Designing a minibinder for a bacterial transcriptional regulator

Target sequence: MATEIQTAQDIWPQLSSIVFVPRTERGYQQLSTLREELIALIGESENHPLISLMEVVETLIEKYESEQESAEREDWYALSMQ

Starting binder: SGEDDADIARLTRILRRLAKRLPKEDVAPAMKLDRQATIVLVKVRKAGGGEREALEKKLRGLRKEFKASAKALVRRVFAIEAAQ

Computed backbone of the complex, before any changes:
């Protein structure tokens, strides 16, 4: 326990600048760019150590998107028919 | 263009939502196309000259395939809901 909380105190101030819960469009776009860079860095590797970071970033992105969801399902359909 | 990028972003968000509602094997082809397009996009940002032009052409092709695949999934979800 002491090891985990001490590690968090040591690492989080730097890490939180790139991995965070997005609360604004700016933060969401920052995470989206990070996802793109991670995808390119990982390439086709199945065991790259940053795959787990990519999964975390994707989870954060999905959370923001679900909170922004509108009841505009007909707009989704119209877009699909274009 | 910027309008095509917005359409891609919107379809990608929709696809992530659909992945929760459809079998993973059904969404996998569109997800793979998104991943492949993303790899090329990052390369475009670093390239210049003729290499960049070739990569941009590849990106446009992958995005065309992605759009078709993602839109087909959206239409399938609406067809399923209409049958219920």
């Amino acid at each position: 326990m002491a090891t985990e909380i001490q590690t968090a105190q040591d690492i989080w101030p730097q890490l939180s600048s790139i991995v965070f819960v997005p609360r604004t469009e700016r933060g969401y776009q920052q995470l989206s760019t990070l996802r793109e860079e991670l995808i390119a860095l990982i390439g086709e590797s199945e065991n790259h150590p940053l795959i787990s970071l990519m999964e975390v970033v994707e989870t954060l992105i999905e959370k923001y998107e679900s909170e922004q969801e509108s009841a505009e399902r007909e707009d989704w359909y119209a877009l699909s028919m274009q | 263009s910027g309008e095509d990028d917005a359409d891609i972003a919107r379809l990608t968000r929709i696809l992530r939502r659909l992945a929760k509602r459809l079998p993973k094997e059904d969404v996998a082809p569109a997800m793979k196309l998104d991943r492949q397009a993303t790899i090329v996009l990052v390369k475009v940002r670093k390239a210049g000259g003729g290499e960049r032009e070739a990569l941009e052409k590849k990106l446009r092709g992958l995005r065309k395939e992605f759009k078709a695949s993602a839109k087909a999934l959206v239409r399938r979800v609406f067809a399923i809901e209409a049958a219920q």

All structures and binding effects here are computed rather than measured, and they may be mistaken.

Would the D7S+R13K+I14R+F78W candidate bind better or worse than the baseline, meaning the best design so far (here, the starting binder)?

Prediction: Worse. In the binder's first helix, Ser7 gives up a faint contact with target Leu79, while Lys13 and Arg14 still lie against target Glu65 and Trp76, respectively. In the third helix, Trp78 keeps phenylalanine's contact with target Tyr77 but loses Arg73. A charge in place of greasy Ile14 may be costly, but no single replacement can be blamed.

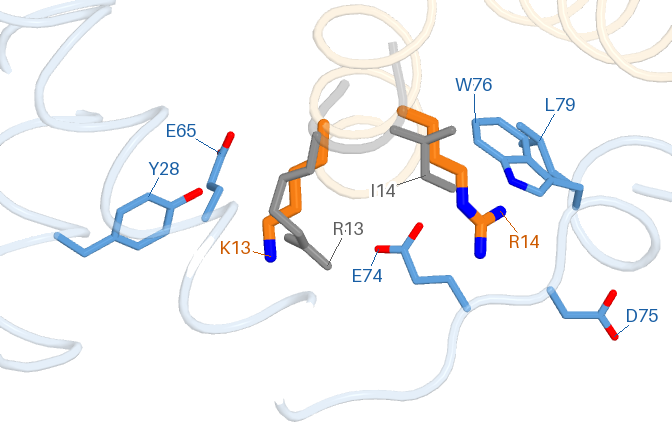
I14R and R13K near target Glu65, Trp76 and Leu79, with old side chains gray, new ones orange and target residues blue. Each close-up shows one of several predicted models, with close polar atoms joined by dashes; the description keeps to bonds found in a majority of the models.

Compare the V77L candidate with the baseline: which binds more tightly?

Prediction: Neither; they look equivalent. The longer leucine reaches from the third helix to target Trp76, which valine does not steadily touch. Contacts elsewhere come and go, and the extra nonpolar contact brings no net gain.

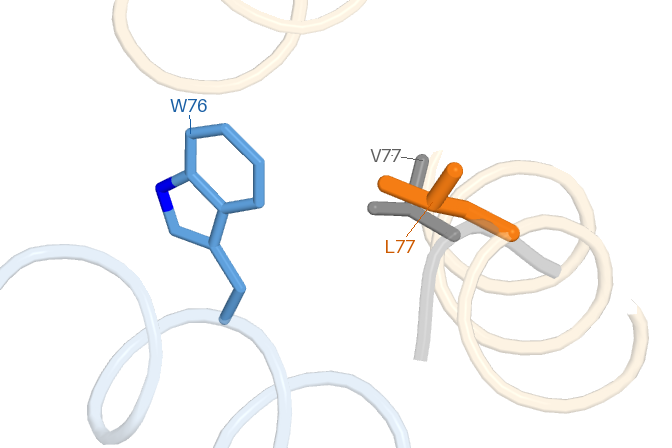
V77L beside target Trp76.

Is R45H likely to make the binder stickier toward the target?

Prediction: No, likely less sticky. Arg45, in the second helix, forms salt bridges with target Glu36 and Glu37. Histidine makes no lasting contact, probably because it is too short and mostly uncharged.

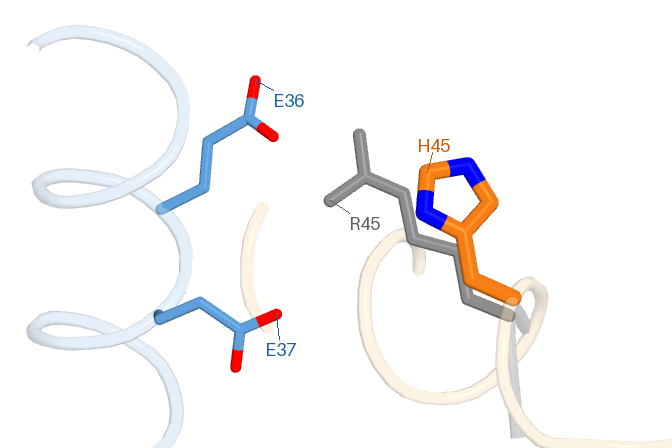
R45H with target Glu36 and Glu37.

What is the impact of R16Q on binding strength?

Prediction: Binding strength falls sharply. Arg16, in the first helix, rests against target Glu65 and pairs with its charge, despite sitting near the target's positive Arg35. Neutral glutamine only grazes target Arg35, Glu62 and Glu65. The lost pairing seems to matter more than any repulsion relieved.

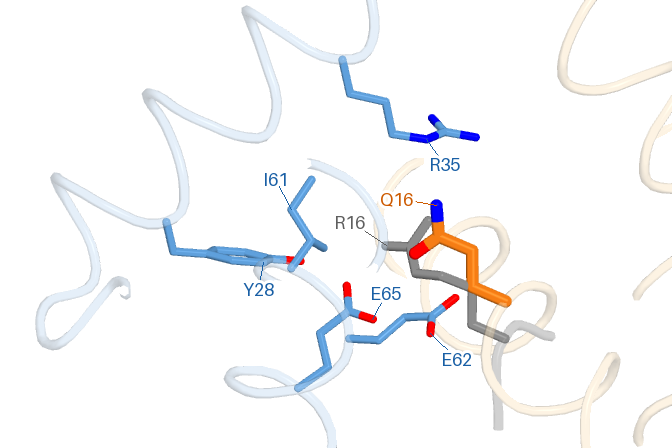
R16Q among target Arg35, Glu62 and Glu65.

What is the verdict on R13Y: a help, a hindrance, or neither for binding?

Prediction: A hindrance. Tyrosine keeps this first-helix contact with target Glu65 and adds one with Glu69, yet the design suffers. A positive side chain may suit this acidic patch better than an aromatic ring.

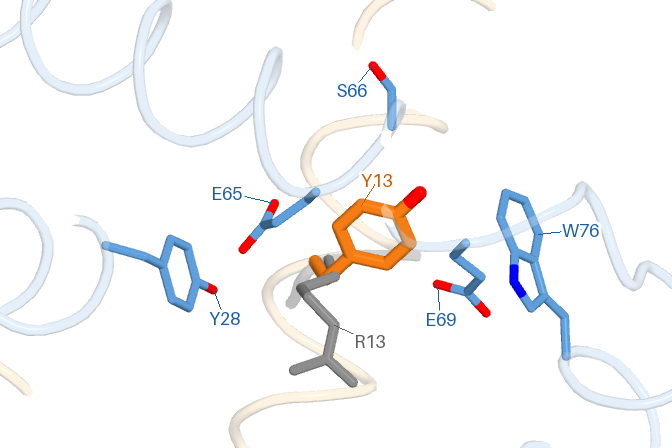
R13Y near target Glu65 and Glu69.

Would the E81Q candidate bind better or worse than the baseline?

Prediction: Neither; about the same. Glu81, near the end of the third helix, forms a salt bridge with target Arg73, which glutamine merely brushes. That bridge appears dispensable, though a new contact between binder Leu18 and target Trp76 may compensate.

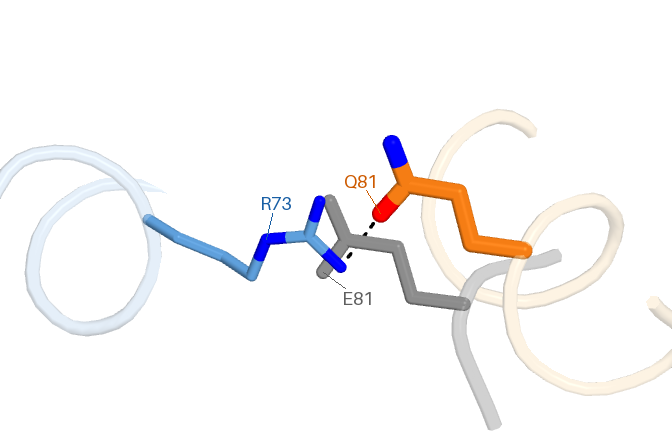
E81Q beside target Arg73.

Which binds more tightly, the V42I candidate or the baseline?

Prediction: The baseline, by a wide margin. Val42, in the second helix, nestles against target Glu36 and Ala40. With isoleucine, the complex cannot be modelled reliably. The fit may be too snug for even one more carbon.

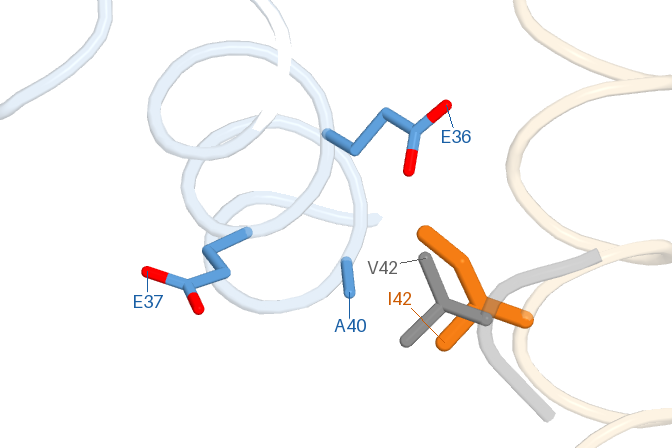
V42I with target Glu36, Glu37 and Ala40.

Is F78E likely to make the binder stickier?

Prediction: Yes, likely stickier. The third helix trades phenylalanine's contacts with target Arg73 and Tyr77 for a hydrogen bond from glutamate to target Ser80. In the first helix, Arg10 gains a salt bridge and a backbone hydrogen bond with target Asp75, and Ile14 meets target Leu79. The benefit may come from this wider adjustment. F78E joins the baseline.

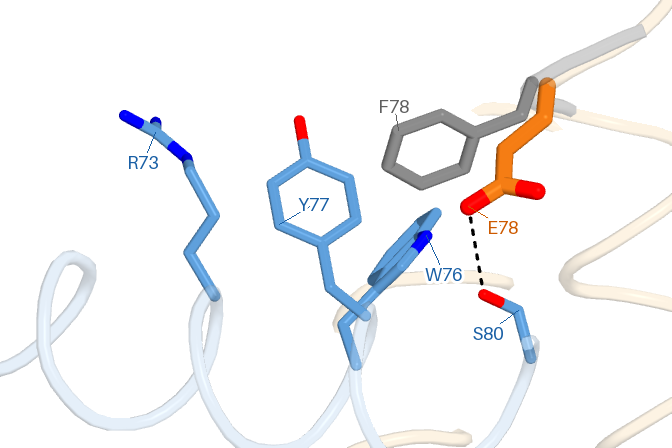
F78E near target Arg73, Tyr77 and Ser80.

How does R16K affect binding strength?

Prediction: Binding strength drops steeply. Lysine preserves the salt bridge to target Glu65 but not arginine's close fit against it, and binder Arg10, Ile14 and Arg17 lose contacts too. Charge alone is evidently insufficient; arginine's reach and broad, flat tip probably matter.

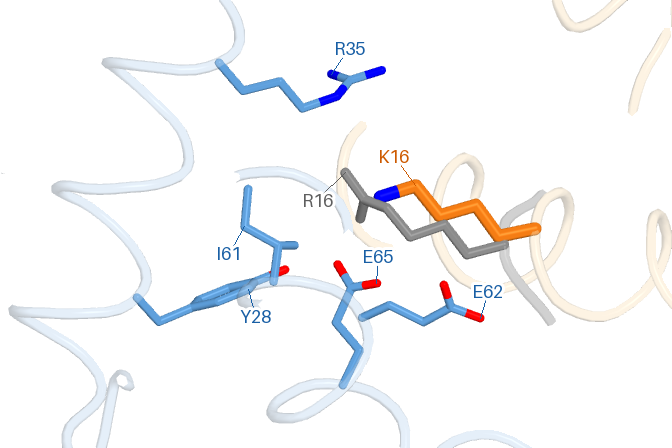
R16K among target Arg35, Ile61 and Glu65.

Is R35T+R45F+K71E+V74L a help, a hindrance, or neither?

Prediction: A major hindrance. In the baseline's second helix, Arg35 touches target Met54 and Arg45 pairs with target Glu36. In its third, Lys71 bonds to the backbone of target Gln82, and Val74 sits against target Trp76 and Ser80. The candidate yields no trustworthy bound arrangement, so the damage cannot be apportioned, though losing the charge at 45 is a suspect.

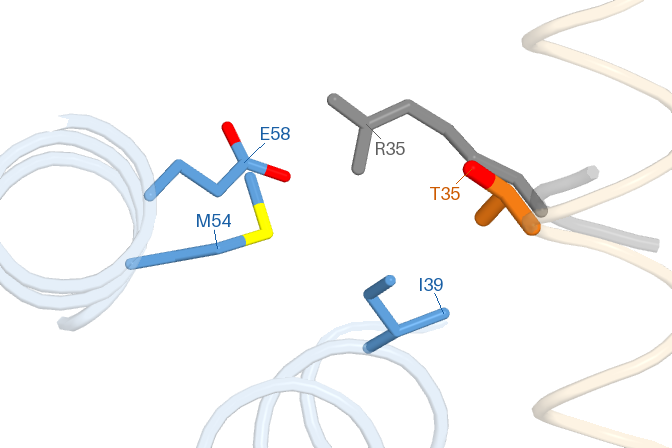
R35T, with the variant laid onto the earlier design's pose, near target Ile39, Met54 and Glu58.

Would the R16W candidate bind better or worse than the baseline?

Prediction: Far worse. Tryptophan cannot reproduce arginine's salt bridge to target Glu65, and no convincing complex emerges. Its rigid bulk may also be hard to accommodate. Neither a neutral amide, another positive group nor a large ring stands in for binder Arg16.

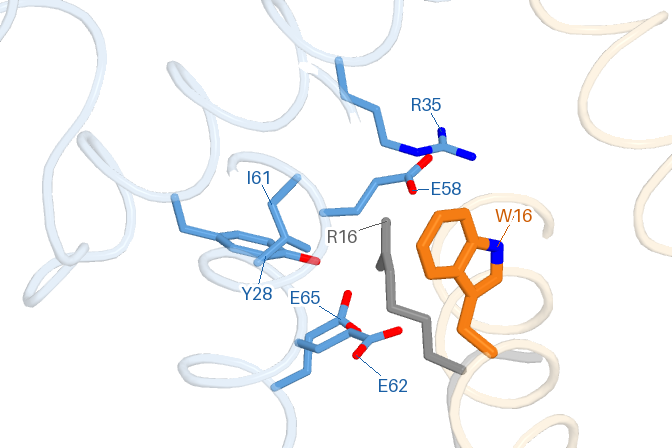
R16W among target Arg35, Glu62 and Glu65.

Compare R17Y+I39N+R45G+K71V with the baseline: which binds more tightly?

Prediction: The baseline does, by far. In the first helix, Tyr17 loses arginine's salt bridge and backbone hydrogen bond with target Glu72, though it stays against Trp76 and bonds to Arg73. In the second, polar Asn39 scarcely reaches the target's Ile39, and Gly45 abandons target Glu36. In the third, Val71 swaps target Gln82 for Leu79. Any of these losses could contribute.

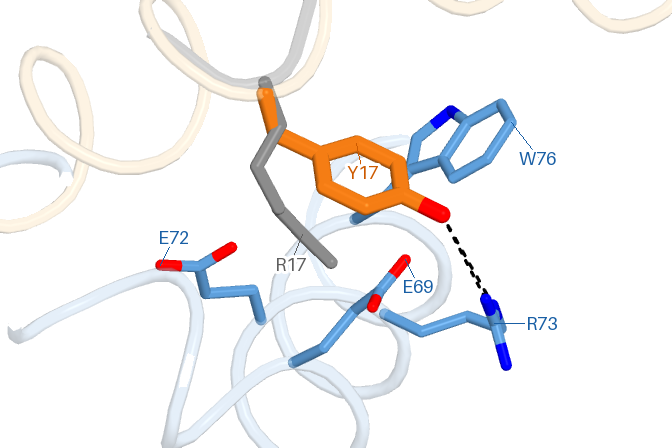
R17Y with target Glu69, Glu72, Arg73 and Trp76.

Is R13K+L18F+K20Y+E78V likely to make the binder stickier?

Prediction: No, likely less sticky. Along the first helix, Lys13 stays against target Glu65 but lacks arginine's salt bridge to Asp75, Phe18 touches target Trp76 as leucine does, and Tyr20 loses lysine's pairing with target Glu62. Val78 exchanges the bond to target Ser80 for contacts with Trp76 and Tyr77. The lost charge pairs may outweigh the nonpolar gains.

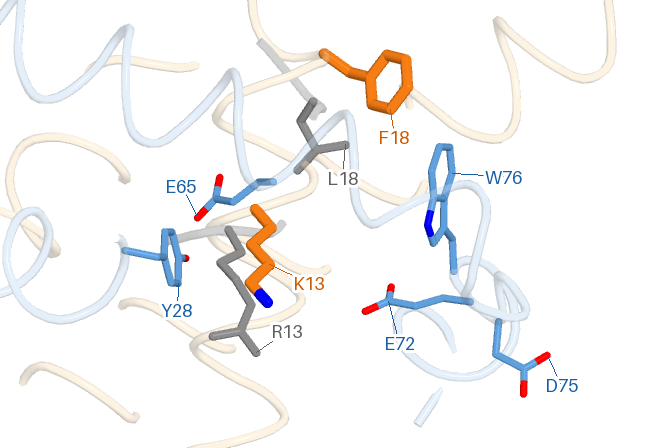
R13K and L18F near target Glu65, Asp75 and Trp76.

What does R45G do to binding strength?

Prediction: Binding strength decreases greatly. Glycine has no side chain to pair with target Glu36, and it may also loosen the second helix. Together with histidine's result, this suggests that position 45 needs a long, positive side chain. This replacement alone could account for much of the loss in the earlier candidate containing it.

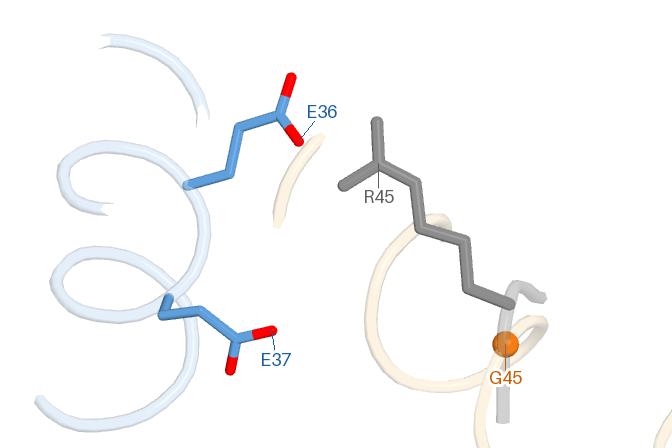
R45G with target Glu36 and Glu37.

What is the verdict on R17Q for binding: help, hindrance, or neither?

Prediction: A help. Glutamine gives up arginine's salt bridge and backbone hydrogen bond with target Glu72, but still lies against Glu72 and Trp76 and adds a hydrogen bond to Trp76. Binder Arg10 moves from target Asp75 to Gln82. A compact amide seems to suit the edge of the tryptophan ring. R17Q is carried forward.

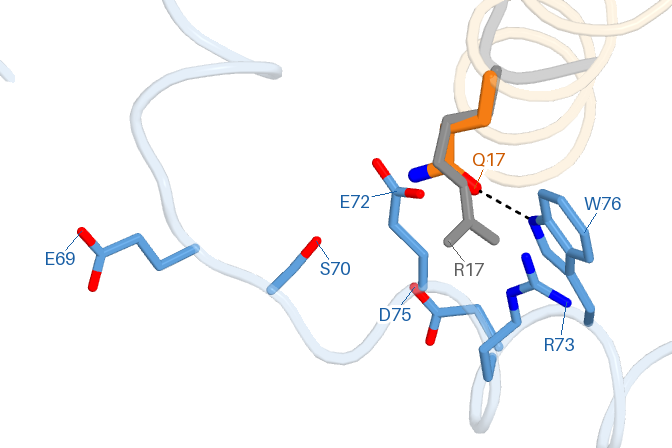
R17Q beside target Glu72 and Trp76.

Would L18M+K20R+R35E+E81Q bind better or worse than the baseline?

Prediction: Much worse. Binder Met18 maintains contact with target Trp76, but Arg20 only skims target Glu62, and Gln81 drops the bridge to target Arg73. Reversing the charge at binder position 35 removes a salt bridge with target Glu58 and a contact with Met54. That reversal is a plausible cause, since E81Q alone made little difference earlier, but it is not isolated.

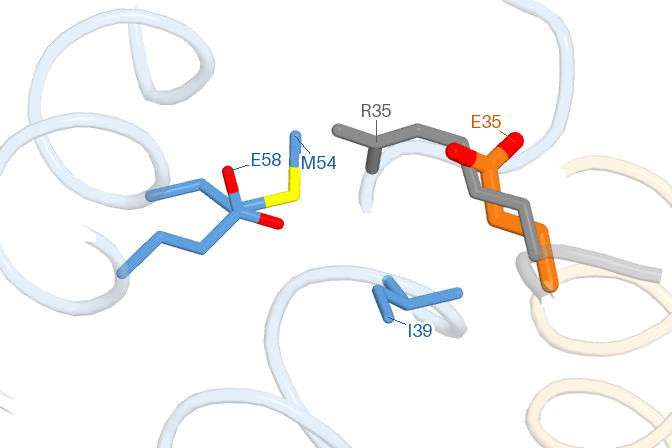
R35E near target Ile39, Met54 and Glu58.

Which binds more tightly, the D5E+D7E+R21H+E78F candidate or the baseline?

Prediction: The candidate. Early in the first helix, Glu5 stays clear of the target and Glu7 just brushes target Gln82. His21 keeps arginine's contact with target Trp76, shedding both a salt bridge to Glu72 and an unfavorable closeness to Arg73. Glu78 has no stable partner in this baseline, whereas the restored phenylalanine meets target Trp76 and Tyr77. Less repulsion and more aromatic contact may both help, but the credit cannot be divided. All four replacements are kept.

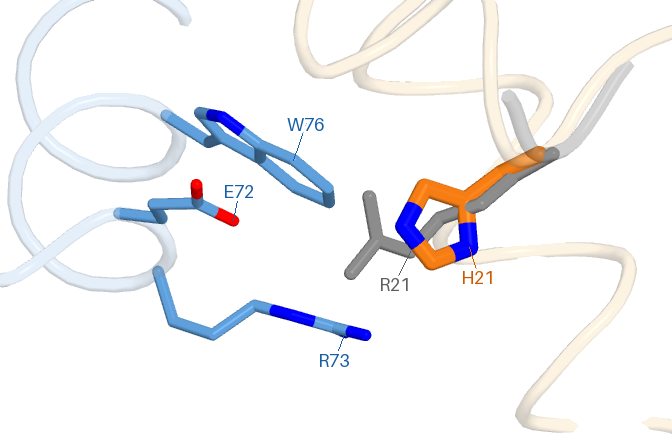
R21H with target Glu72, Arg73 and Trp76.

Is Q17W likely to make the binder stickier?

Prediction: No, likely less sticky. Tryptophan still touches target Trp76, but hydrogen-bonds to Glu69 instead and leaves Glu72. Binder Leu11 and Ile14 lose target Leu79, and Arg10 loses target Gln82. The large ring may nudge the first helix out of place.

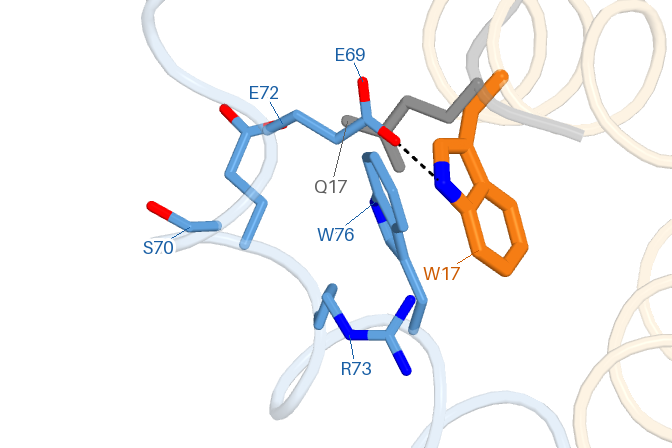
Q17W near target Glu69, Glu72 and Trp76.

What is the impact of T38K on binding strength?

Prediction: Binding strength decreases sharply. Lysine retains threonine's contacts from the second helix to target Glu36 and Ile39, but brings a positive charge close to the target's Arg35. Repulsion, perhaps with crowding, is the likely cost.

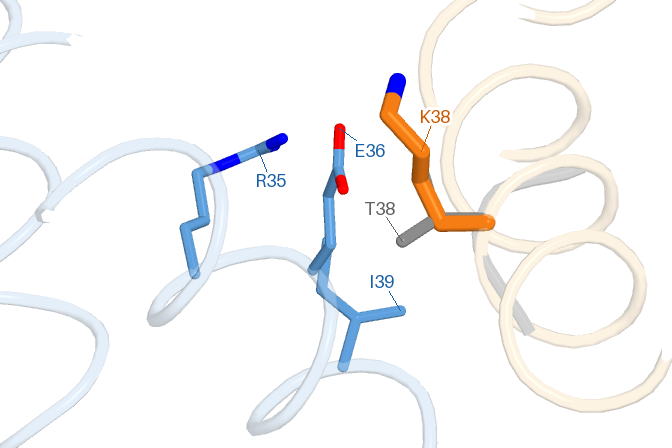
T38K among target Arg35, Glu36 and Ile39.

The best design overall carries D5E+D7E+R17Q+R21H, with position 78 back to its original phenylalanine. It is predicted to bind far better than the starting binder, and its interface is modelled with confidence.

Final binder: SGEDEAEIARLTRILRQLAKHLPKEDVAPAMKLDRQATIVLVKVRKAGGGEREALEKKLRGLRKEFKASAKALVRRVFAIEAAQ

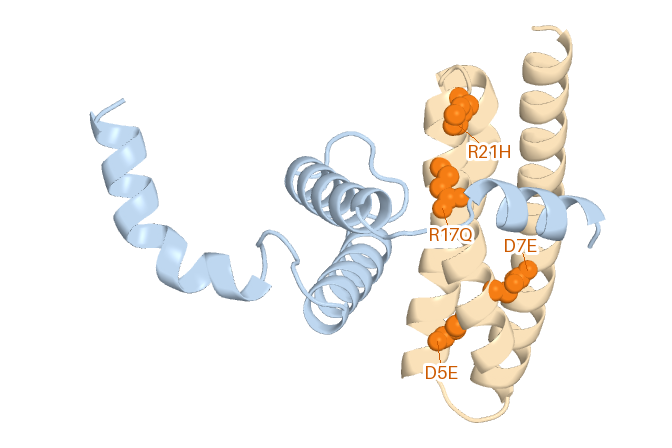
The whole final complex, with the target pale blue, the binder pale orange and side chains that differ from the start as orange spheres.

The predictions favor arginine at binder positions 16 and 45, facing target Glu65 and Glu36. Every single replacement tried at either weakens predicted binding, even lysine at 16. Binder Arg13, Lys20 and Arg35 also seem worth keeping near the target's acidic residues, though the evidence for the last two comes from combined replacements. Where the second helix meets target Glu36, Ile39 and Ala40, the predictions favor compact, uncharged side chains: Thr38 and Val42, alongside the binder's nonpolar Ile39.

Target Trp76 anchors another patch, with Tyr77 and Leu79 nearby. Binder Leu11, Ile14, Leu18, His21, Val74, Val77 and Phe78 cover it, and a modest hydrogen-bonding side chain, glutamine, is favored at 17. Position 78 depends on context, since both glutamate and phenylalanine appear in improved designs, and the charge at 81 looks optional. The things to avoid are extra bulk at 42, lysine at 38 beside target Arg35, and large aromatic rings at 13, 16 and 17.